# A 94-Residue Minibinder on a Flavobacterium Sorting Domain, Residue by Residue

The surface at stake here is a compact mix of greasy, polar and charged groups. Target strands supply L17, A18, Y19, V74, R89 and I91, and nearby loops add P20, N21, P22, M46 and R93. A binder therefore meets hydrophobic side chains in the middle, a loop whose backbone can hydrogen-bond, and two arginines carrying positive charge.

The target is a T9SS type A sorting domain-containing protein from Flavobacterium; domains of this kind mark proteins for export through the type IX secretion system. Every verdict on binding below is a prediction drawn from a modelled interface, and the structures are computed too: nothing was measured.

Target sequence: AIASDVQLEVVNVFEALAYPNPFAENFKLDVKTNSEANIQVRVYDMIGKLVEDKMINASDIQNFELGNQYPSGVYNVIVSQESNTKTLRVIKR

Starting minibinder: MEIRIDENFVVEIKEAYEPKPGGEKRLRYTMIIRDENSGEEIVSGNRYPKEEVEEVVEIFKNNKIKEALEILKNKAPGEFAEDLILFYEAMKLQ

A model of the two together, with the target as the first chain:
Amino acid sequence: AIASDVQLEVVNVFEALAYPNPFAENFKLDVKTNSEANIQVRVYDMIGKLVEDKMINASDIQNFELGNQYPSGVYNVIVSQESNTKTLRVIKR
Amino acid sequence: MEIRIDENFVVEIKEAYEPKPGGEKRLRYTMIIRDENSGEEIVSGNRYPKEEVEEVVEIFKNNKIKEALEILKNKAPGEFAEDLILFYEAMKLQ
């Protein structure tokens, strides 16, 4: 019987998509979030080497380009904000 | 809809209607390739024209998987097929 305890329920929205994917030159992130906290983007190649690590303002994320000058191959992109994390796999042509 | 492209790999093709001014909708598709054993996924950041996607789906419907993949590799049939092959090759590196 907890219906009488009214608390504001915060619906966490944290979604991320890399585009284009596959990419030729660079890709961007479409991040949907209800937080204004900074977004950390870490990119690893398939043998586990960290190839990029950026802390980006949430207001700037939609314009931030990643992946320029990466060798062709497959990469894991870990997008984090506060306690939320999303892992994406992208392919450089 | 889904098509199987390997013993363990399934391509999920999802509709993504784009509204236009005037109330018309344009059907596009997105693609997710999934390894059913590991649960690994690659999600395309592209949207594909209906006609390209349907052509590829028909190829997989009318041919065995290996034959369908060879048709795609040899025909150069468009962006959807090219991305599908790249995703397939990326999944096999595991």
């Amino acid at each position: 019987a907890i219906a009488s305890d009214v608390q504001l329920e915060v619906v966490n929205v944290f979604e991320a998509l890399a585009y284009p994917n596959p990419f030729a030159e660079n890709f961007k992130l479409d991040v949907k979030t209800n937080s204004e906290a900074n977004i950390q983007v870490r990119v690893y190649d398939m043998i586990g080497k960290l190839v990029e690590d950026k802390m980006i303002n949430a207001s700037d994320i939609q314009n931030f380009e990643l992946g320029n000058q990466y060798p062709s191959g497959v990469y894991n992109v870990i997008v984090s904000q506060e306690s939320n994390t999303k892992t994406l796999r992208v392919i450089k042509r | 809809m889904e098509i199987r492209i390997d013993e363990n790999f399934v391509v999920e093709i999802k509709e993504a209607y784009e509204p236009k001014p005037g109330g018309e909708k344009r059907l596009r598709y997105t693609m997710i390739i999934r390894d059913e054993n590991s649960g690994e996924e690659i999600v395309s950041g592209n949207r594909y024209p209906k006609e390209e996607v349907e052509e590829v789906v028909e190829i997989f419907k009318n041919n065995k998987i290996k034959e369908a993949l060879e048709i795609l590799k040899n025909k150069a049939p468009g962006e959807f097929a090219e991305d599908l092959i790249l995703f397939y090759e990326a999944m096999k590196l595991q």

The starting binder used two main elements. On strand 4, E40 formed a salt bridge with target R89, I42 lay against R89 and I91, and V43, S44 and G45 hydrogen-bonded with N21. On helix 3, D83, L86, F87 and A90 covered P22, V74 and I91, with D83 also paired to R93. Each round changed the best design so far, called the incumbent.

## Helix 3 over V74, I91 and P22

Round 1 was A to V at position 90, on helix 3 of the binder. A90 rested its small side chain against target V74 and I91. The mutation was predicted to be neutral, and the incumbent kept A90. V90 touched the same two residues, so the likely reading is that valine's modest extra bulk fitted without adding a new contact.

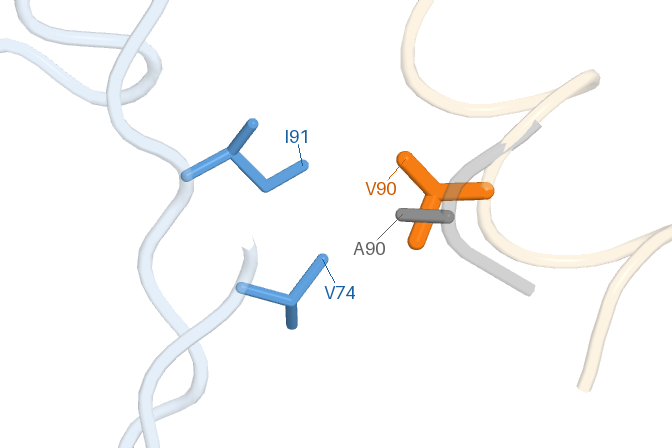
Close-up of A90V, with the old side chain in gray, the new one in orange and target residues V74 and I91 in blue. Throughout, dashed lines are the polar contacts of just the one model drawn; the description keeps to bonds found in a majority of the models.

Round 2 moved along the same helix, with F to M at position 87. F87 lay against N21, P22 and I91 of the target. The M87 design ranked better and became the new incumbent. M87 still covered P22 and I91 but let go of N21. Elsewhere, the binder's N46 side chain now hydrogen-bonded to the backbone of N21, and Q94 hydrogen-bonded to R89. Methionine is slimmer than phenylalanine, which may have let these neighbors settle in closer.

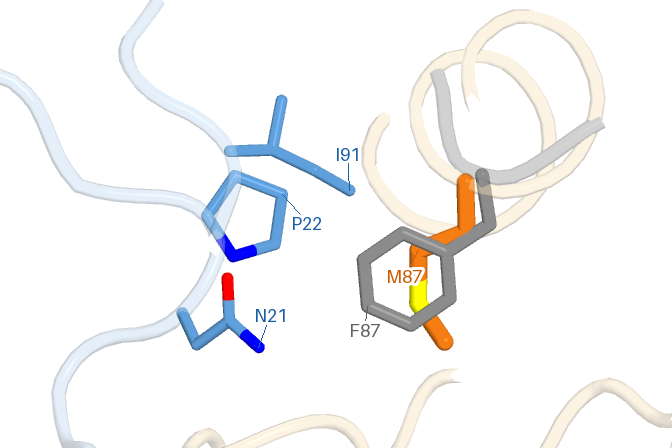
Close-up of F87M beside target residues N21, P22 and I91.

## A binder loop, and helix 3 again

Round 3 was P to D at position 21, in a binder loop. The binder's P21 had no steady contact with the target. The swap was predicted to be tolerated, with no real change in rank, so the incumbent stayed as it was. D21 made no steady contact either, although the hydrogen bond from Q94 to R89 disappeared. The small effect probably reflects the position's distance from the interface.

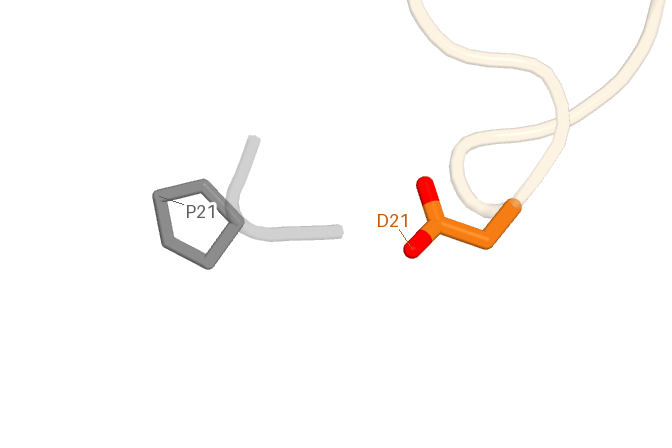
Close-up of P21D, with the old binder laid onto the new pose and no target residue close enough to be drawn.

Round 4 returned to position 90, this time with A to K. In the incumbent, A90 still sat against V74 and I91. Lysine was predicted to be strongly damaging, and A90 was kept. K90 hydrogen-bonded to target S72 and kept touching I91, but it lost V74; the binder's E40 also gained packing against R89. A long, charged side chain is a poor match for a hydrophobic patch, and the new hydrogen bond apparently did not make up for that.

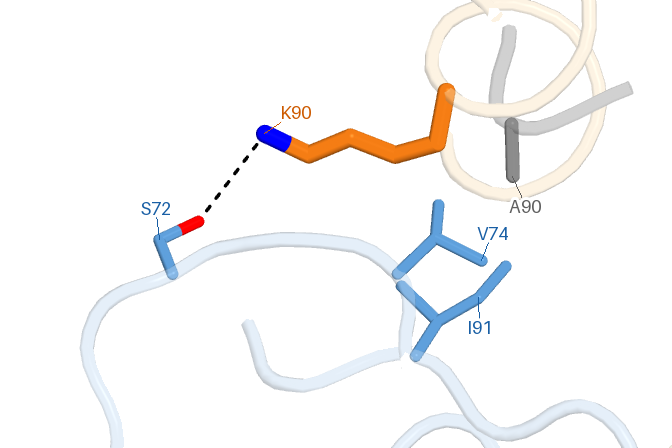
Close-up of A90K beside target residues S72, V74 and I91.

## Strand 4 and the R93 side

Round 5 was I to Q at position 42, on strand 4. I42 lay across target R89 and I91. The Q42 design was expected to be a much weaker binder, and I42 remained. Q42 held on to I91 but not R89. The likely cause is polarity: glutamine puts an amide where isoleucine offered a purely hydrophobic surface.

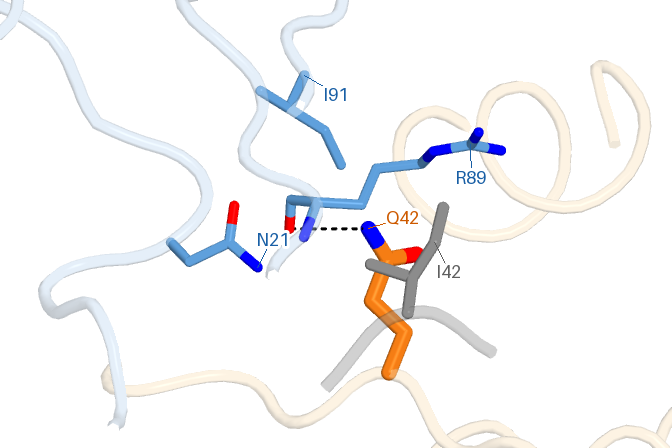
Close-up of I42Q beside target residues N21, R89 and I91.

Round 6 was D to V at position 83, on helix 3. D83 touched P22 and formed a salt bridge with target R93. The mutation was predicted to be highly deleterious, so D83 stayed. V83 still met P22, but the salt bridge was gone. So were I42's contact with I91, M87's contact with P22 and Q94's hydrogen bond to R89. Valine has no charge to offer R93, which probably accounts for at least part of the drop.

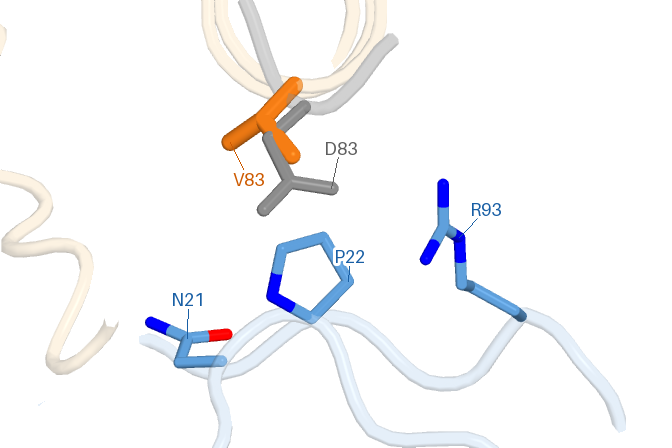
Close-up of D83V beside target residues N21, P22 and R93.

## The loop around N21

Round 7 combined K to R at position 20, N to D at position 46 and R to P at position 47. K20 had no steady target contact. N46 lay against P20, and its side chain hydrogen-bonded to the backbone of N21, while R47 only grazed L17. The trio ranked far worse than the incumbent and was dropped. D46 was left with a marginal touch on P20, and neither R20 nor P47 made steady contact. S44's hydrogen bond to N21's backbone, L86's contact with R93 and Q94's bond to R89 also vanished, despite a new backbone hydrogen bond from A90 to R89 and new packing of L93 on V74. The weakened hold on N21 fits the result, but the three changes cannot be separated.

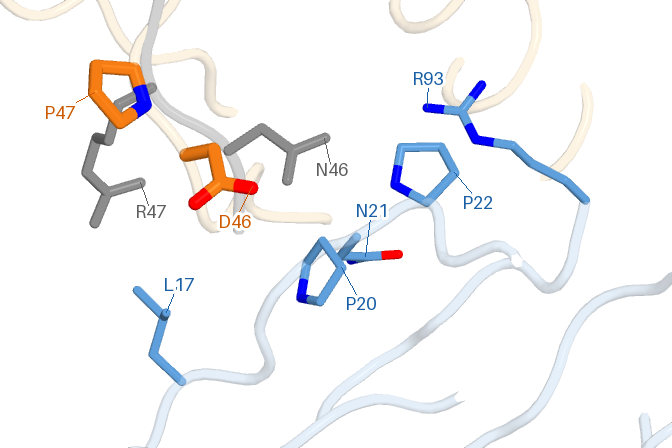
Close-up of N46D and R47P beside target residues L17, P20, N21, P22 and R93.

Round 8 brought P to T at position 19, G to F at position 45 and L to F at position 93. P19 made no steady contact, G45 shared a backbone-to-backbone hydrogen bond with N21, and L93 just brushed V74. Together the changes were predicted to weaken binding severely, and none was carried forward. F45 packed on L17 and Y19, and F93 reached M46, but the G45 hydrogen bond was lost; T19 still touched nothing steadily. A large aromatic ring where glycine had no side chain may have crowded the loop, though the set does not show which change mattered most.

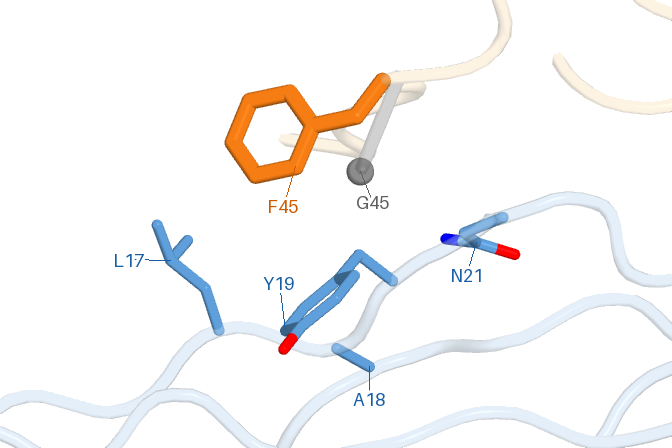
Close-up of G45F beside target residues L17, A18, Y19 and N21.

Round 9 was S to L at position 44, also beside N21. The S44 side chain hydrogen-bonded to N21's backbone. Leucine was predicted to be sharply damaging, and S44 was retained. The model gave no trustworthy placement for the new complex, so its contacts cannot explain the outcome. Leucine cannot form a side-chain hydrogen bond, however, and that loss is a plausible cause.

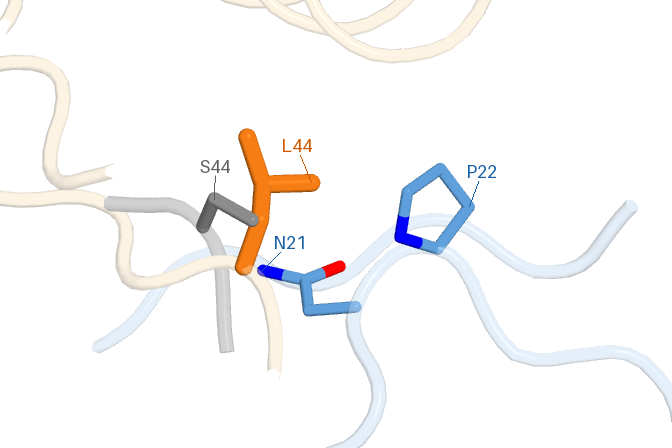
Close-up of S44L beside target residues N21 and P22.

Round 10 paired S to N at position 44 with R to V at position 47 and D to N at position 83. These residues supplied, in turn, the hydrogen bond to N21's backbone, a faint touch on L17, and the P22 contact plus R93 salt bridge. The combination was expected to be a far weaker binder, leaving the incumbent in place. Again no reliable arrangement emerged to inspect. Asparagine at 83 would be neutral opposite R93, which may have contributed, but no single change can be blamed.

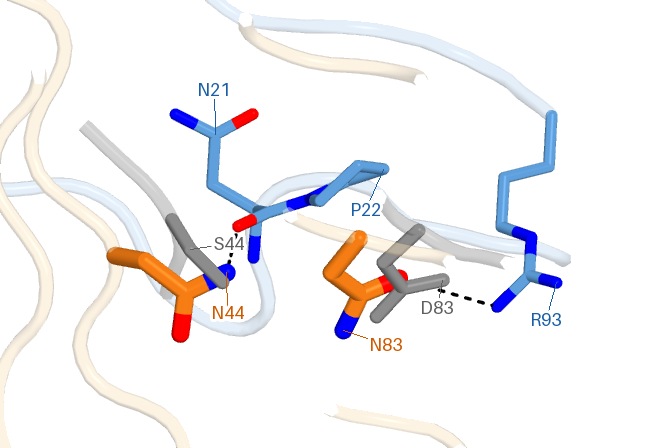
Close-up of D83N and S44N beside target residues N21, P22 and R93.

## Strand 4 and helix 3 together

Round 11 joined K to E at position 20, I to Q at position 42 and L to E at position 86. K20 was away from any steady contact, I42 covered R89 and I91, and L86 lay against P22 and R93. The triple mutant ranked far below the incumbent, which carried on unchanged. Its modelled pose was too uncertain to read. The polar Q42 had already looked harmful alone in round 5, so it may well have contributed here; the effect of E86 remains unresolved.

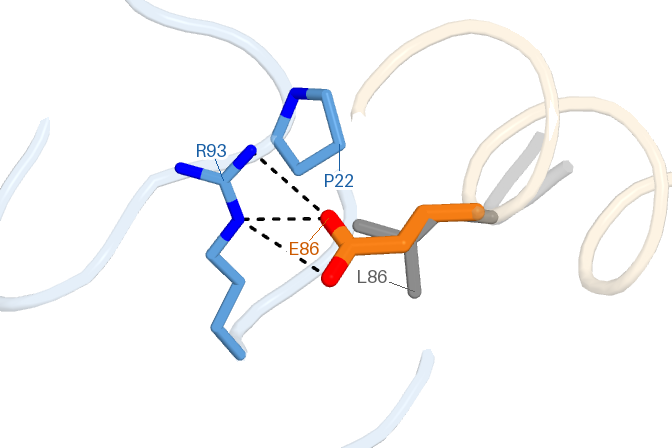
Close-up of L86E beside target residues P22 and R93.

Round 12 tested A to M at position 90, where alanine met V74 and I91. Methionine was predicted to be strongly deleterious, and A90 held its place. M90 touched G73 as well as V74 and I91, and L86 gained I91, while Q94 lost its packing on R89. More contact did not mean a better prediction. Since the smaller valine was tolerated here, methionine's greater length is the likely problem.

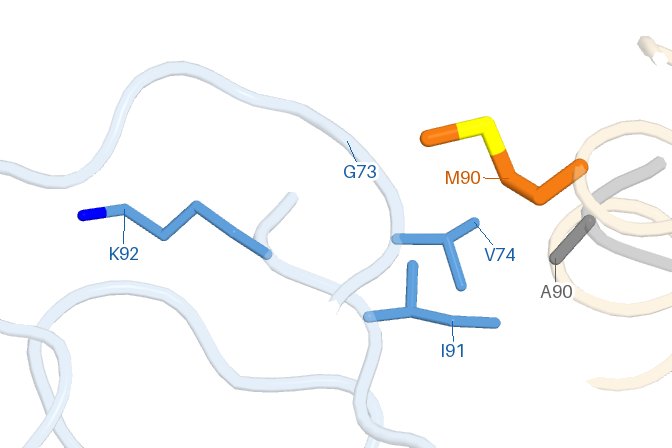
Close-up of A90M beside target residues G73, V74, I91 and K92.

Round 13 put together P to R at position 19, E to A at position 41 and I to N at position 42. P19 had no steady contact, E41 only skimmed R89, and I42 packed against R89 and I91. This set was predicted to weaken binding, plainly though not drastically, and was not kept. N42 barely reached R89, R19 and A41 made no steady contact, and the binder shifted on the target. The shift broke E40's salt bridge with R89 and the backbone hydrogen bonds from V43 and G45 to N21. In exchange, backbone hydrogen bonds formed from S44 to N21 and from A90 to R89, and N46's side chain bonded to the backbone of P22. Losing the hydrophobic side chain at 42 may have loosened the fit, but the other changes cannot be excluded.

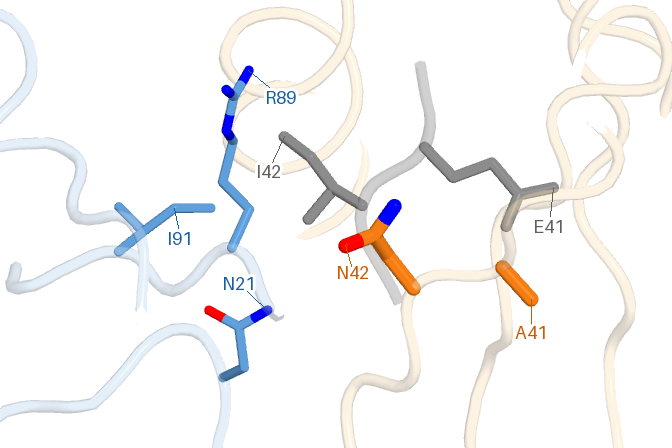
Close-up of I42N and E41A beside target residues N21, R89 and I91.

Round 14 changed E to R at position 40, E to S at position 41 and D to Y at position 83. E40 and D83 held salt bridges with R89 and R93 respectively, D83 also touched P22, and E41 merely brushed R89. The outcome was a large predicted loss of binding, so all three original residues stayed. The complex could not be modelled with confidence. Even so, the set removed negative charge facing two target arginines and placed a positive arginine near R89, a likely source of repulsion.

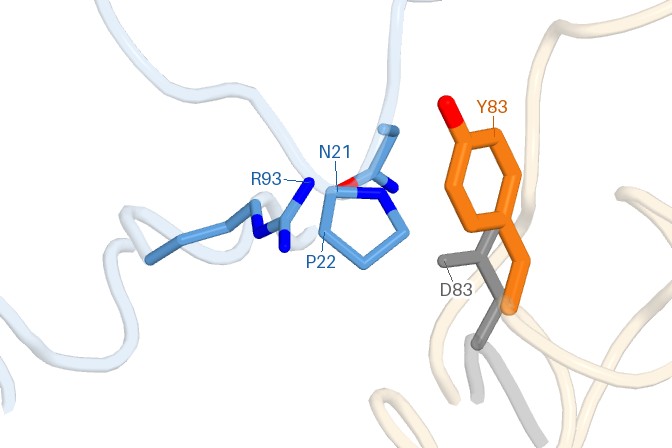
Close-up of D83Y beside target residues N21, P22 and R93.

## L17, M46 and the end of the binder

Round 15 combined F to V at position 9, V to Q at position 43 and M to L at position 91. F9 and M91 lacked steady target contacts, while V43 made a backbone hydrogen bond to N21. The trio was predicted to be beneficial, and all three mutations entered the new incumbent. Q43 kept the backbone bond and packed on L17. V9 still touched nothing steadily, and L91 only skimmed R89. A90 gained a backbone hydrogen bond to R89 and L93 gained packing on V74, while M87 let go of I91. Glutamine's longer side chain may help it reach L17, but the gain belongs to the set, not to any one member.

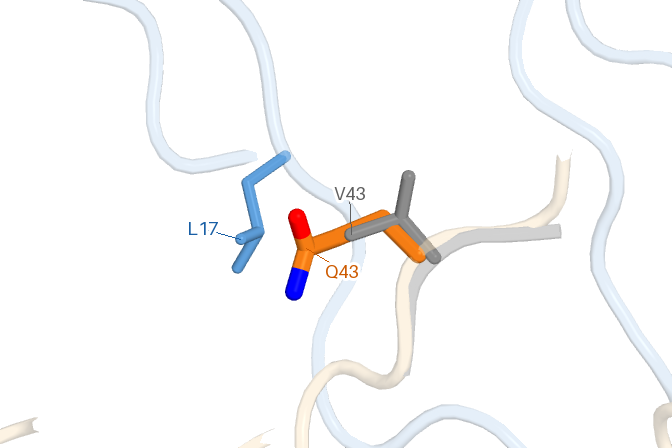
Close-up of V43Q beside target residue L17.

Round 16 mixed I to V at position 42, L to A at position 86 and A to I at position 90. I42 packed on R89 and I91, L86 on P22 and R93, and A90 on V74 and I91, with its backbone bonded to R89. The combination ranked much worse, and the incumbent was untouched. No dependable pose was available, so contacts offer no explanation. The set trimmed two hydrophobic side chains and enlarged a third, which may have upset the fit, but the contributions are inseparable.

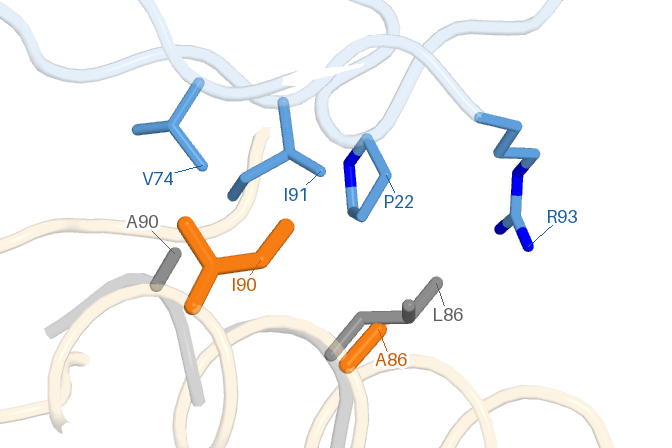
Close-up of A90I and L86A, with the variant laid onto the earlier design's pose, beside target residues P22, V74, I91 and R93.

Round 17 was L to Y at position 86, where leucine covered P22 and R93. Tyrosine was predicted to be damaging, and L86 was kept. Y86 still packed on R93 but gave up P22. M87 regained I91, while A90 lost its backbone hydrogen bond to R89. The bulkier aromatic ring probably fits this spot less well than leucine.

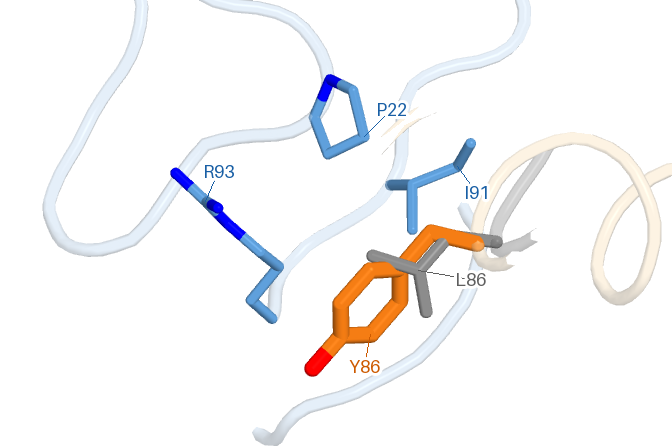
Close-up of L86Y beside target residues P22, I91 and R93.

Round 18 was L to I at position 93, near the end of the chain. L93 packed on M46 and V74, and its backbone hydrogen-bonded to R89. The mutation was expected to make almost no difference, and the incumbent kept L93. I93 preserved every one of those contacts, as might be expected from a side chain of equal size and similar hydrophobicity.

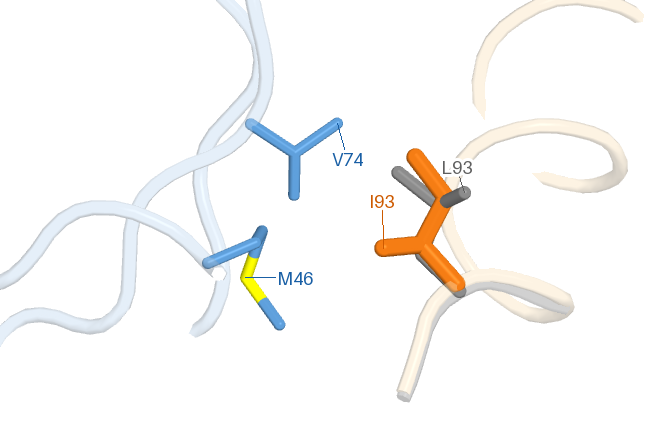
Close-up of L93I beside target residues M46 and V74.

## The final design

The best design overall was the one that emerged from round 15. It differs from the start by F9V, V43Q, F87M and M91L, and it is predicted to be a far stronger binder than the starting design.

Final minibinder: MEIRIDENVVVEIKEAYEPKPGGEKRLRYTMIIRDENSGEEIQSGNRYPKEEVEEVVEIFKNNKIKEALEILKNKAPGEFAEDLILMYEALKLQ

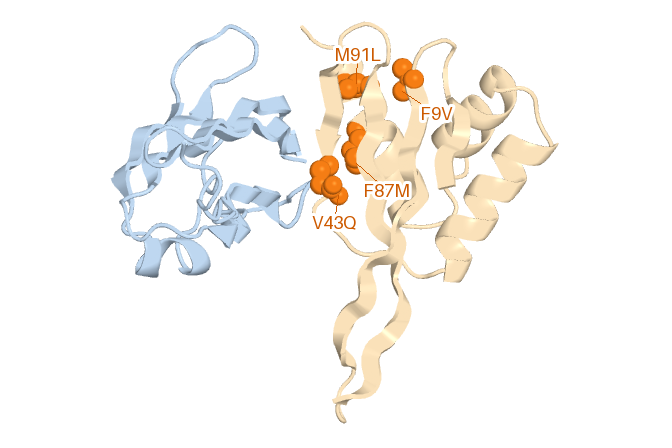
The whole final complex, with the target in pale blue, the binder in pale orange and the side chains that differ from the start as orange spheres.

## What this target wants from a binder

The predictions favor a hydrophobic center. Position 42 should keep isoleucine: glutamine alone was strongly unfavorable, and the sets containing asparagine or valine also ranked worse. Position 90 needs a small side chain. Alanine and valine looked equivalent, lysine and methionine looked much worse, and isoleucine was seen only in a mixed set. Leucine is favored over tyrosine at 86, and methionine over phenylalanine at 87. At 93, leucine and isoleucine appear interchangeable.

Around that center, the target's arginines favor negative partners. D83 faces R93, and replacing it with valine alone was costly. E40 faces R89, though its replacement was tested only alongside other changes.

N21 favors a compact, hydrogen-bonding loop. Serine at 44 is the best-supported choice, since leucine alone was strongly unfavorable. Keeping glycine at 45 and asparagine at 46 is sensible, but the evidence comes from combinations. Glutamine at 43 is promising against L17, with the same caution.

The things to avoid are long or charged side chains at 90, polar ones at 42, and the loss of negative charge at 83. Extra contacts alone are a poor guide: methionine at 90 touched more of the target and still ranked far worse.